# Mutating a minibinder against a cupin domain-containing protein

The target is a cupin domain-containing protein from an unclassified Novosphingobium.

Target sequence: MRYALALLGLIAAQAVLADTPASAPPPPMDVHYDVPQDKGPQHVNAVLRVFPVGGSSGWHTHPGAEIAYLIEGEMTLERAGQPTRTLRAGESFMVPRGLAHNGANIGKVPARLAITYVTDKDAPVRGPTPAPQHADH

Starting binder sequence: SLIDELLAEMRAAGISEADVEEVRRKAEEKKRELSDEDFAQLIRNLRAFVRSGESAKEIIYAVESGPGI

Predicted starting complex, target first:
């Protein structure tokens, strides 16, 4: 009788320890982008970017899509006409052609991103923005 | 200038004159390529790398990469 109660306690403790994640699974990444039919050849550029604590990209555009995955850190993403997103490690985003945006590291460690650009061939990846104080609605 | 401020911080952090000069050359190249706003943002990012104690190698790659995303 005394051993049965101790055994149940051990099973419950093991179940609690088994529920403690060794690592969280990454959130799903499922980003879709169709290149418009009226665009010519595309260049794909896949890079690893690091933003220092307090660093940011500044407002800009691309002549194509940016598809990104936050590997480590915490960032804000501002996209014109959209609420600011706060991103944590394992989250992803897409910025479509011509949409003005700004990414900033608001965390306490360097932010690391895997980024793929799908942009017009022979155009600069970083394009200009009119950088209005408020995005047009 | 924004470049002079960056280089002074790199020297104060103990970065070698050879690496400081490499960053100067690359930053001057980026200044010709980028708008004033984008260049200022790049310099702010580079100074943040210096203040966090990143190696000169990381700072050189950051200047080559531009302001990012």
């Amino acid at each position: 009788m005394r051993y049965a109660l101790a055994l149940l306690g051990l099973i419950a403790a093991q179940a609690v320890l088994a529920d403690t994640p060794a690592s969280a699974p990454p959130p799903p990444m499922d980003v879709h982008y169709d290149v418009p039919q009226d665009k010519g050849p595309q260049h794909v550029n896949a890079v690893l970017r690091v933003f220092p604590v307090g660093g940011s990209s500044g407002w800009h555009t691309h002549p194509g899509a940016e598809i990104a995955y936050l590997i480590e850190g915490e960032m804000t993403l501002e996209r014109a006409g959209q609420p600011t997103r706060t991103l944590r490690a394992g989250e992803s985003f897409m910025v479509p052609r011509g949409l003005a945006h700004n990414g900033a590291n608001i965390g306490k460690v360097p932010a690391r991103l895997a980024i793929t650009y799908v942009t017009d061939k022979d155009a600069p990846v970083r394009g200009p923005t009119p950088a209005p104080q408020h995005a047009d609605h | 200038s924004l470049i002079d401020e960056l280089l002074a911080e790199m020297r104060a952090a103990g970065i070698s004159e050879a690496d400081v000069e490499e960053v100067r050359r690359k930053a001057e190249e980026k200044k010709r390529e980028l708008s004033d706003e984008d260049f200022a943002q790049l310099i702010r990012n580079l100074r943040a790398f210096v203040r966090s104690g990143e190696s000169a190698k990381e700072i050189i790659y950051a200047v080559e990469s531009g302001p990012g995303i």

All structures and outcomes here are computed predictions about the binding interface, not measurements.

## G66R

Following the binder mutation G66R, the complex with the target is predicted to be far less stable. In the starting design, G66 sits in the binder's C-terminal loop and hydrogen-bonds through its backbone to the target's R49. The variant cannot be placed reliably on the target, so its contacts are unknown. Glycine may permit a backbone shape that arginine resists, and a positive charge near target R49 could add repulsion. The starting design remains the current lead.

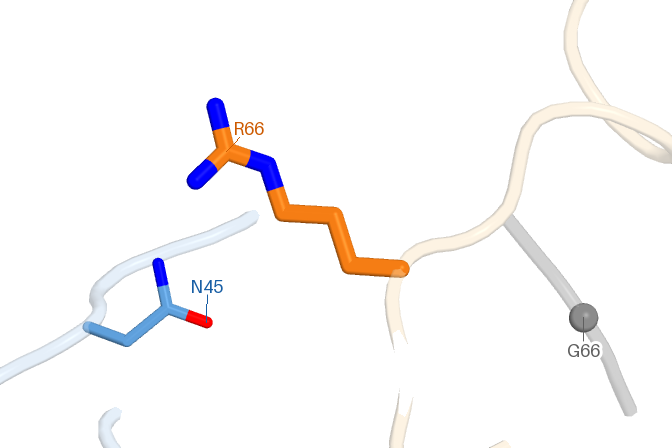
G66R laid onto the earlier design's pose near the target's N45, with the old residue in gray, the new side chain in orange and the target in blue. These views use one predicted model apiece and draw its polar contacts as dashes; only those that persist from model to model count as bonds in the text.

## E37K

For binding to the target, E37K is predicted to be roughly neutral. E37, on binder helix 3, has no steady contact with the target, whereas K37 forms a hydrogen bond to the backbone of target W59. The binder's Q41 also gains packing against target S57. Added contacts need not bring a net gain, perhaps because holding a flexible lysine still has a cost of its own. The mutation is not kept.

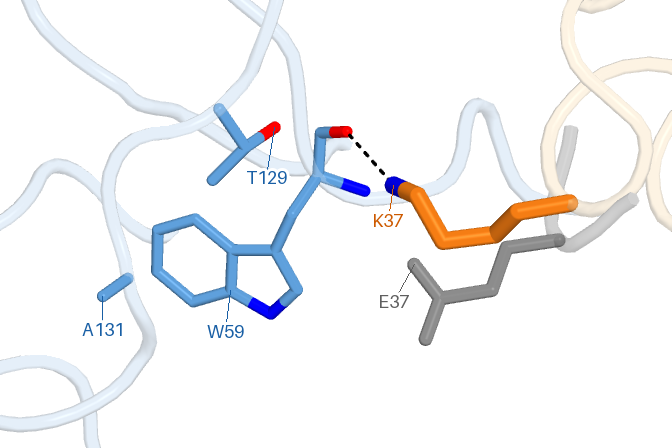
E37K with target residues W59, T129 and A131.

## Q41Y

Think of Q41Y as a large downgrade to predicted binding. Q41, on binder helix 3, rests against the target's S56 and hydrogen-bonds to both its backbone and its side chain. With tyrosine, no trustworthy binding arrangement emerges. A rigid aromatic ring probably cannot reproduce the bonds that glutamine's slender amide makes here. The binder keeps Q41.

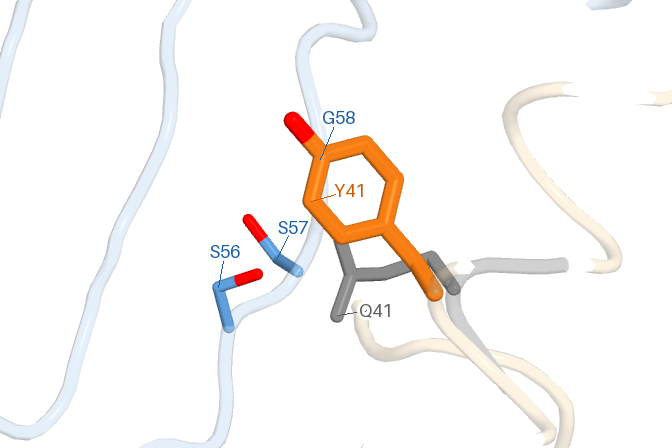
Q41Y beside the target's S56, S57 and G58.

## I69K

With I69K in place, the binder is predicted to fall far short of the current lead. I69 is the binder's last residue. Its side chain nestles among target F51, S57, E66 and I115, while its backbone hydrogen-bonds to target H60, H62 and H101.

Lysine might seem a natural partner for target E66, but the variant's position on the target is uncertain. The likely difficulty is burying a charge in a partly hydrophobic pocket, where a nearby acid need not repay the loss of surrounding water. The mutation is dropped.

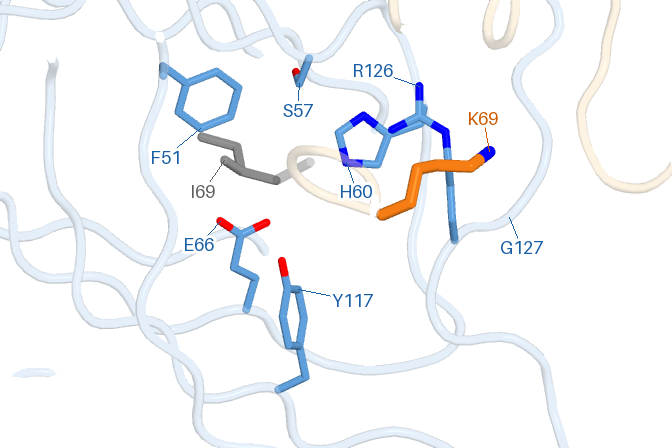
I69K overlaid on the earlier design's pose, among target residues including F51, S57, H60 and E66.

## F49I

Following F49I, the modelled complex is much less stable. F49, on binder helix 3, lies across target V50, F51 and P52, where a strand runs into a loop. The isoleucine variant has no dependable pose. Both residues are hydrophobic, so this surface seems to need something more specific, plausibly the reach and flat face of the phenyl ring. F49 stays.

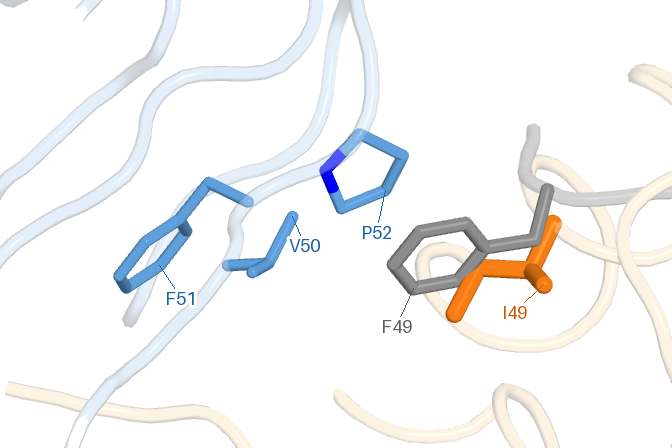
F49I next to target V50, F51 and P52.

## A48Y

For binding to the target, A48Y is predicted to be strongly detrimental. The methyl group of A48, on binder helix 3, touches the target's P52. Once it is replaced by tyrosine, the prediction no longer settles on a convincing complex. The long, rigid ring may fit poorly against this target loop, although one substitution cannot tell us whether size, shape or the polar hydroxyl is responsible. The current lead is unchanged.

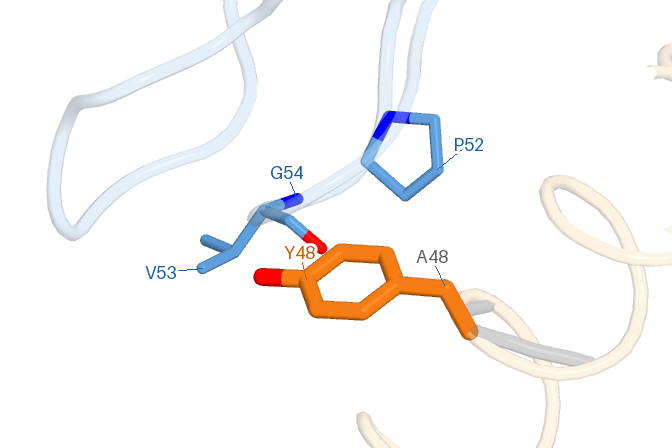
A48Y laid onto the earlier design's pose, with target P52, V53 and G54.

## P67Q

Think of P67Q as a major downgrade to expected binding. P67, in the binder's C-terminal loop, leans on target R126 and makes a backbone hydrogen bond to target R49. Where the glutamine variant would sit is unclear. Proline restricts the backbone, so a reasonable inference is that it holds the tail in a shape suited to the target and that glutamine loosens it. P67 is retained.

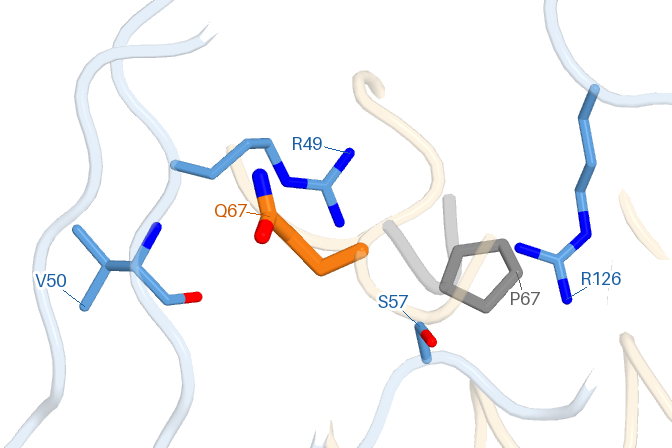
P67Q superimposed on the earlier design's pose, with target R49, V50, S57 and R126.

## S1D

With S1D in place, the binder roughly matches the current lead in predicted binding. Position 1 lies at the binder's N-terminus, and neither serine nor aspartate makes a lasting contact with the target. That is consistent with the added charge making little difference. The mutation is not carried forward.

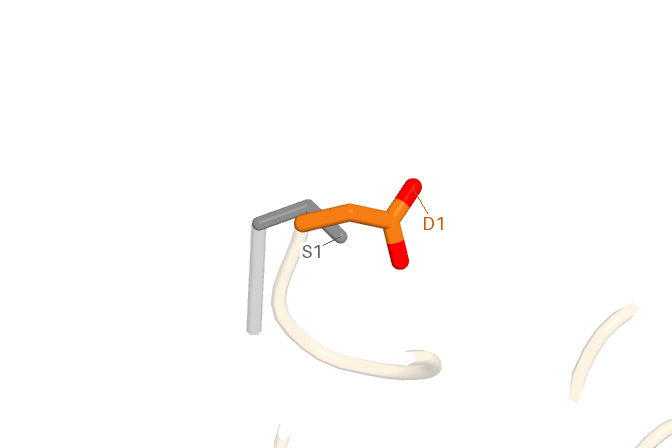
S1D, with no target residue close enough to be drawn.

## I69L

Following I69L, the complex is predicted to be more stable. The binder's terminal residue keeps its backbone hydrogen bonds to target H60, H62 and H101, as well as its packing against target F51 and S57. Its other target partners shift from E66 and I115 to F93 and G103.

Leucine has the same volume as isoleucine but branches one carbon farther from the backbone. That shape appears to suit the pocket better, while preserving the nonpolar character that lysine gives up. The I69L variant becomes the current lead.

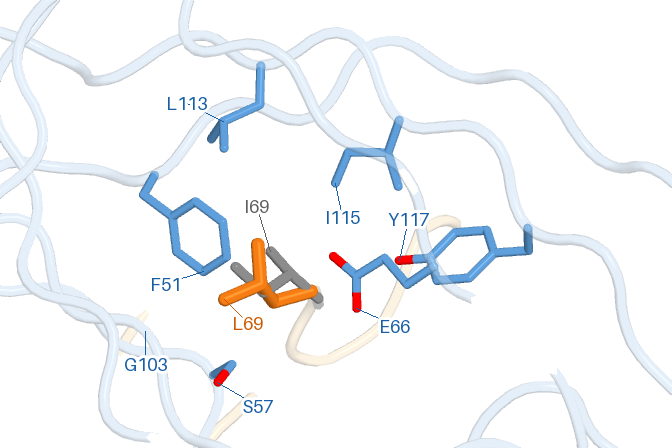
I69L among target residues including F51, S57, E66, G103 and I115.

## N45D

For predicted binding, N45D is highly detrimental. N45, on binder helix 3, contacts target P52 and hydrogen-bonds to the backbone of target S56. The aspartate variant yields no reliable placement. Aspartate is almost the same shape as asparagine, but it is charged and lacks the amide NH2. If that group donates to a target backbone carbonyl, the mutation would leave two acceptors facing each other. N45 stays.

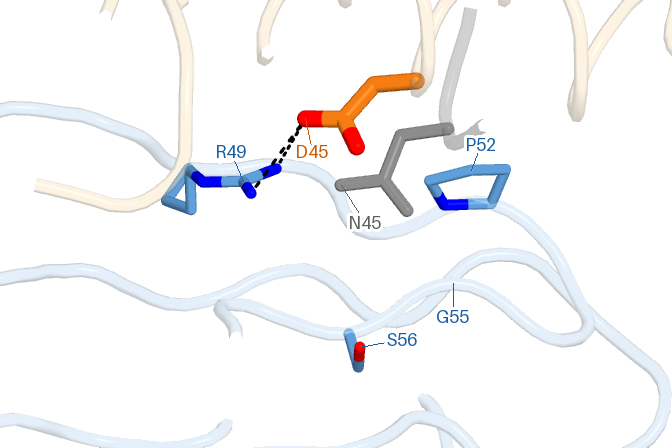
N45D with the target's R49, P52, G55 and S56.

## A48L

Think of A48L as an upgrade to modelled binding. Where the binder's alanine reaches only target P52, leucine covers both P52 and G54. There is evidently room for a larger side chain at this position on helix 3. Leucine can probably settle against the target loop in a way that tyrosine's ring cannot, helped by the absence of a side chain on target G54. A48L joins I69L in the current lead.

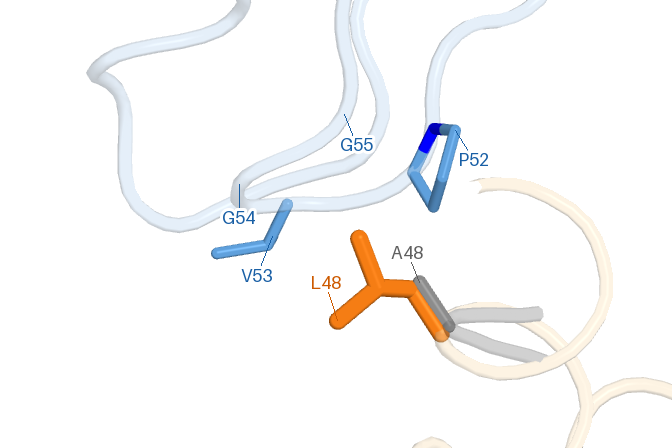
A48L alongside target P52, V53, G54 and G55.

## N45E

With N45E in place, the binder is expected to underperform the current lead by a wide margin. The predicted complex is too uncertain to show what becomes of asparagine's contacts with target P52 and the S56 backbone. Like aspartate, glutamate brings a negative charge and no side-chain hydrogen-bond donor, and it is also longer. Any of these could disturb the fit. The mutation is discarded.

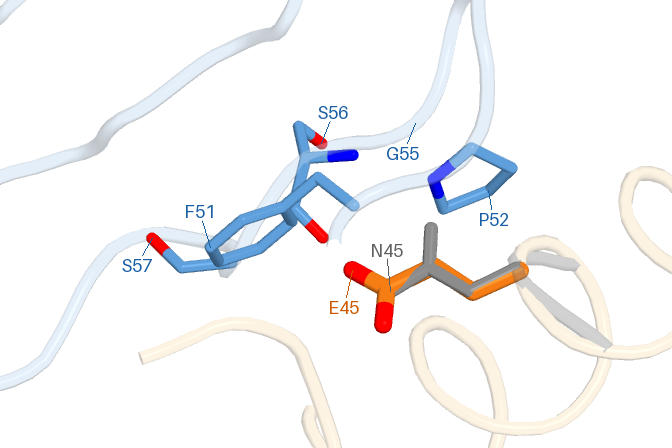
N45E laid onto the earlier design's pose, near target F51, P52, G55, S56 and S57.

## F49K

Following F49K, the computed complex is far less stable. The binder loses the ring that covers target V50, F51 and P52, and no credible pose is found for the variant. Lysine has length, but its thin chain and charged tip seem poorly suited to a nonpolar patch. Together with F49I, this suggests that a broad aromatic surface matters here. The current lead keeps F49.

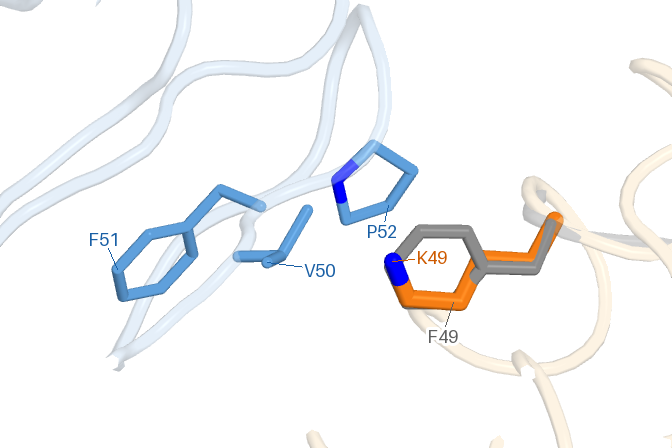
F49K overlaid on the earlier design's pose, beside target V50, F51 and P52.

## D38A

For binding to the target, D38A is predicted to be detrimental. D38, on binder helix 3, lies against target R126 and forms a salt bridge with it. Alanine still touches that arginine but cannot pair with its charge. Since the packing survives, the missing salt bridge is the likeliest cause of the decline. D38 is retained.

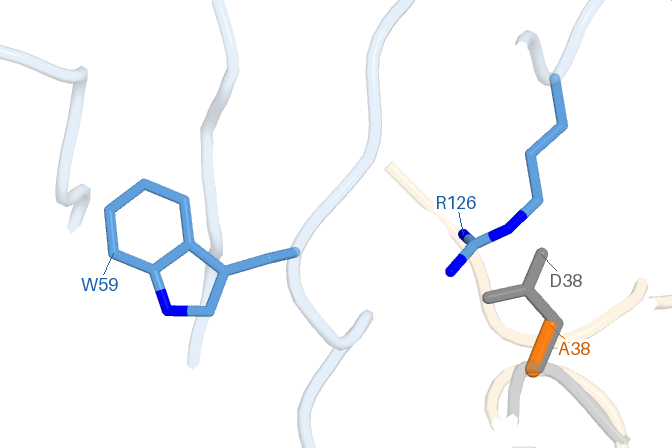
D38A with target W59 and R126.

## S52Q

Think of S52Q as an upgrade to predicted binding. S52, on binder helix 3, does not engage the target consistently. Glutamine reaches target V53, packing against it and hydrogen-bonding to its backbone. The longer side chain appears to close a gap, extending the helix's contact along a target loop that it already holds. S52Q is carried forward with A48L and I69L.

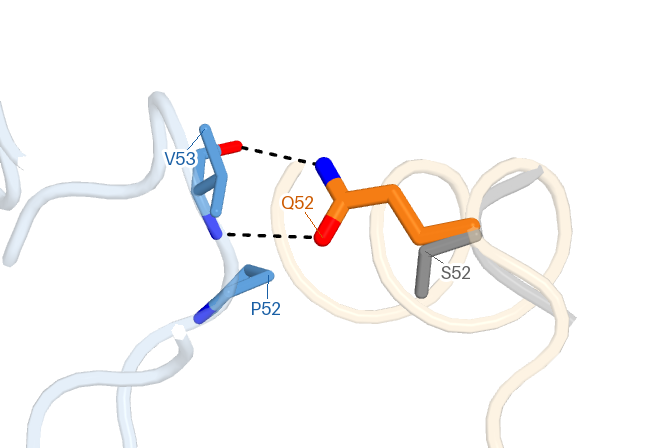
S52Q next to the target's P52 and V53.

## N45Q

With N45Q in place, the binder is predicted to perform far below the current lead. Glutamine preserves the contact with target P52 and the hydrogen bond to the target's S56 backbone, and it adds packing against target F51. Meanwhile, the binder's L48 loses its contact with target G54.

These modest changes do not fully explain so large a drop. One possibility is that the extra methylene nudges helix 3 out of its preferred position. Taken with N45D and N45E, the result suggests that both asparagine's amide and its length matter. The mutation is not kept.

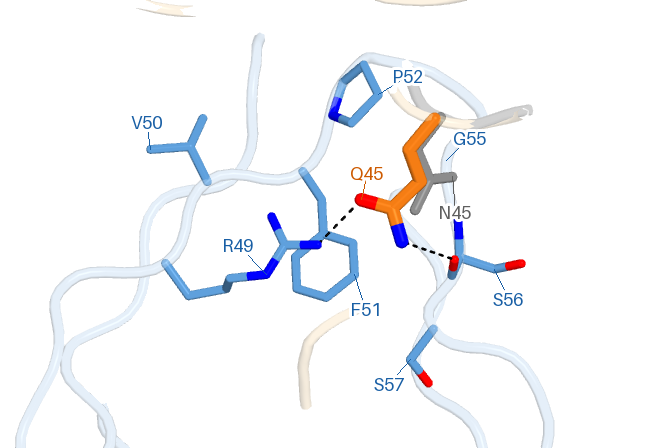
N45Q among target residues including F51, P52 and S56.

## The design with A48L, S52Q and I69L

The best design overall carries A48L, S52Q and I69L. It is predicted to bind far better than the starting design, and its interface is modelled with confidence.

Final binder sequence: SLIDELLAEMRAAGISEADVEEVRRKAEEKKRELSDEDFAQLIRNLRLFVRQGESAKEIIYAVESGPGL

In this model, the binder's Y61 on helix 4 also hydrogen-bonds to the backbone of the target's L48. Binder P67 touches target R126 without its earlier bond to R49, and the side chain of binder L69 rests on target F51 and F93. The changes at Y61 and P67 cannot be assigned to any one mutation.

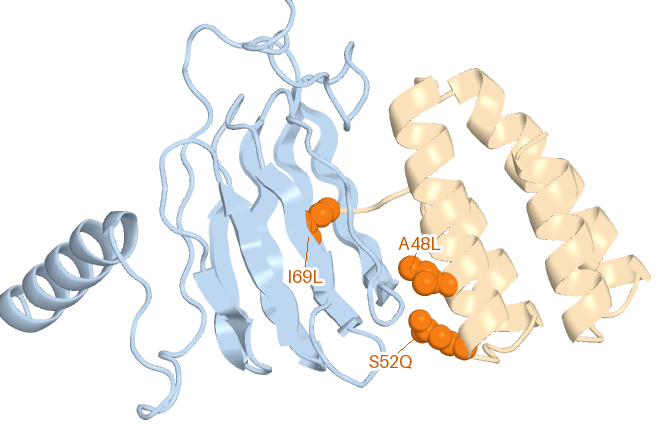
The whole final complex, with the target in pale blue, the binder in pale orange and the side chains that differ from the start as orange spheres.

## What this target wants from a binder

The predictions favor a binder whose helix 3 follows the target from V50 to S56. On the binder, phenylalanine at 49 and leucine at 48 supply nonpolar packing around target P52. Glutamine at 41, asparagine at 45 and glutamine at 52 supply neutral amides of suitable length to bond with the target's backbone at S56 and V53. Aspartate at binder position 38 pairs with target R126.

They also favor keeping glycine at 66 and proline at 67 in the binder's tail, whose backbone bonds to target R49 and R126. The tail does best ending in a nonpolar residue, with leucine preferred to isoleucine, its side chain against target F51 and F93 and its backbone held by target H60, H62 and H101.

The predictions argue against lysine at binder positions 49 and 69, isoleucine at 49, tyrosine at 41 or 48, an acid or a longer amide at 45, arginine at 66, glutamine at 67 and removing the charge at 38. The charge changes tried at positions 1 and 37 make little difference. Predicted binding gains come from refining nonpolar fit and reaching a little farther along the target loop, while preserving the hydrogen bonds and salt bridge that helix 3 already makes.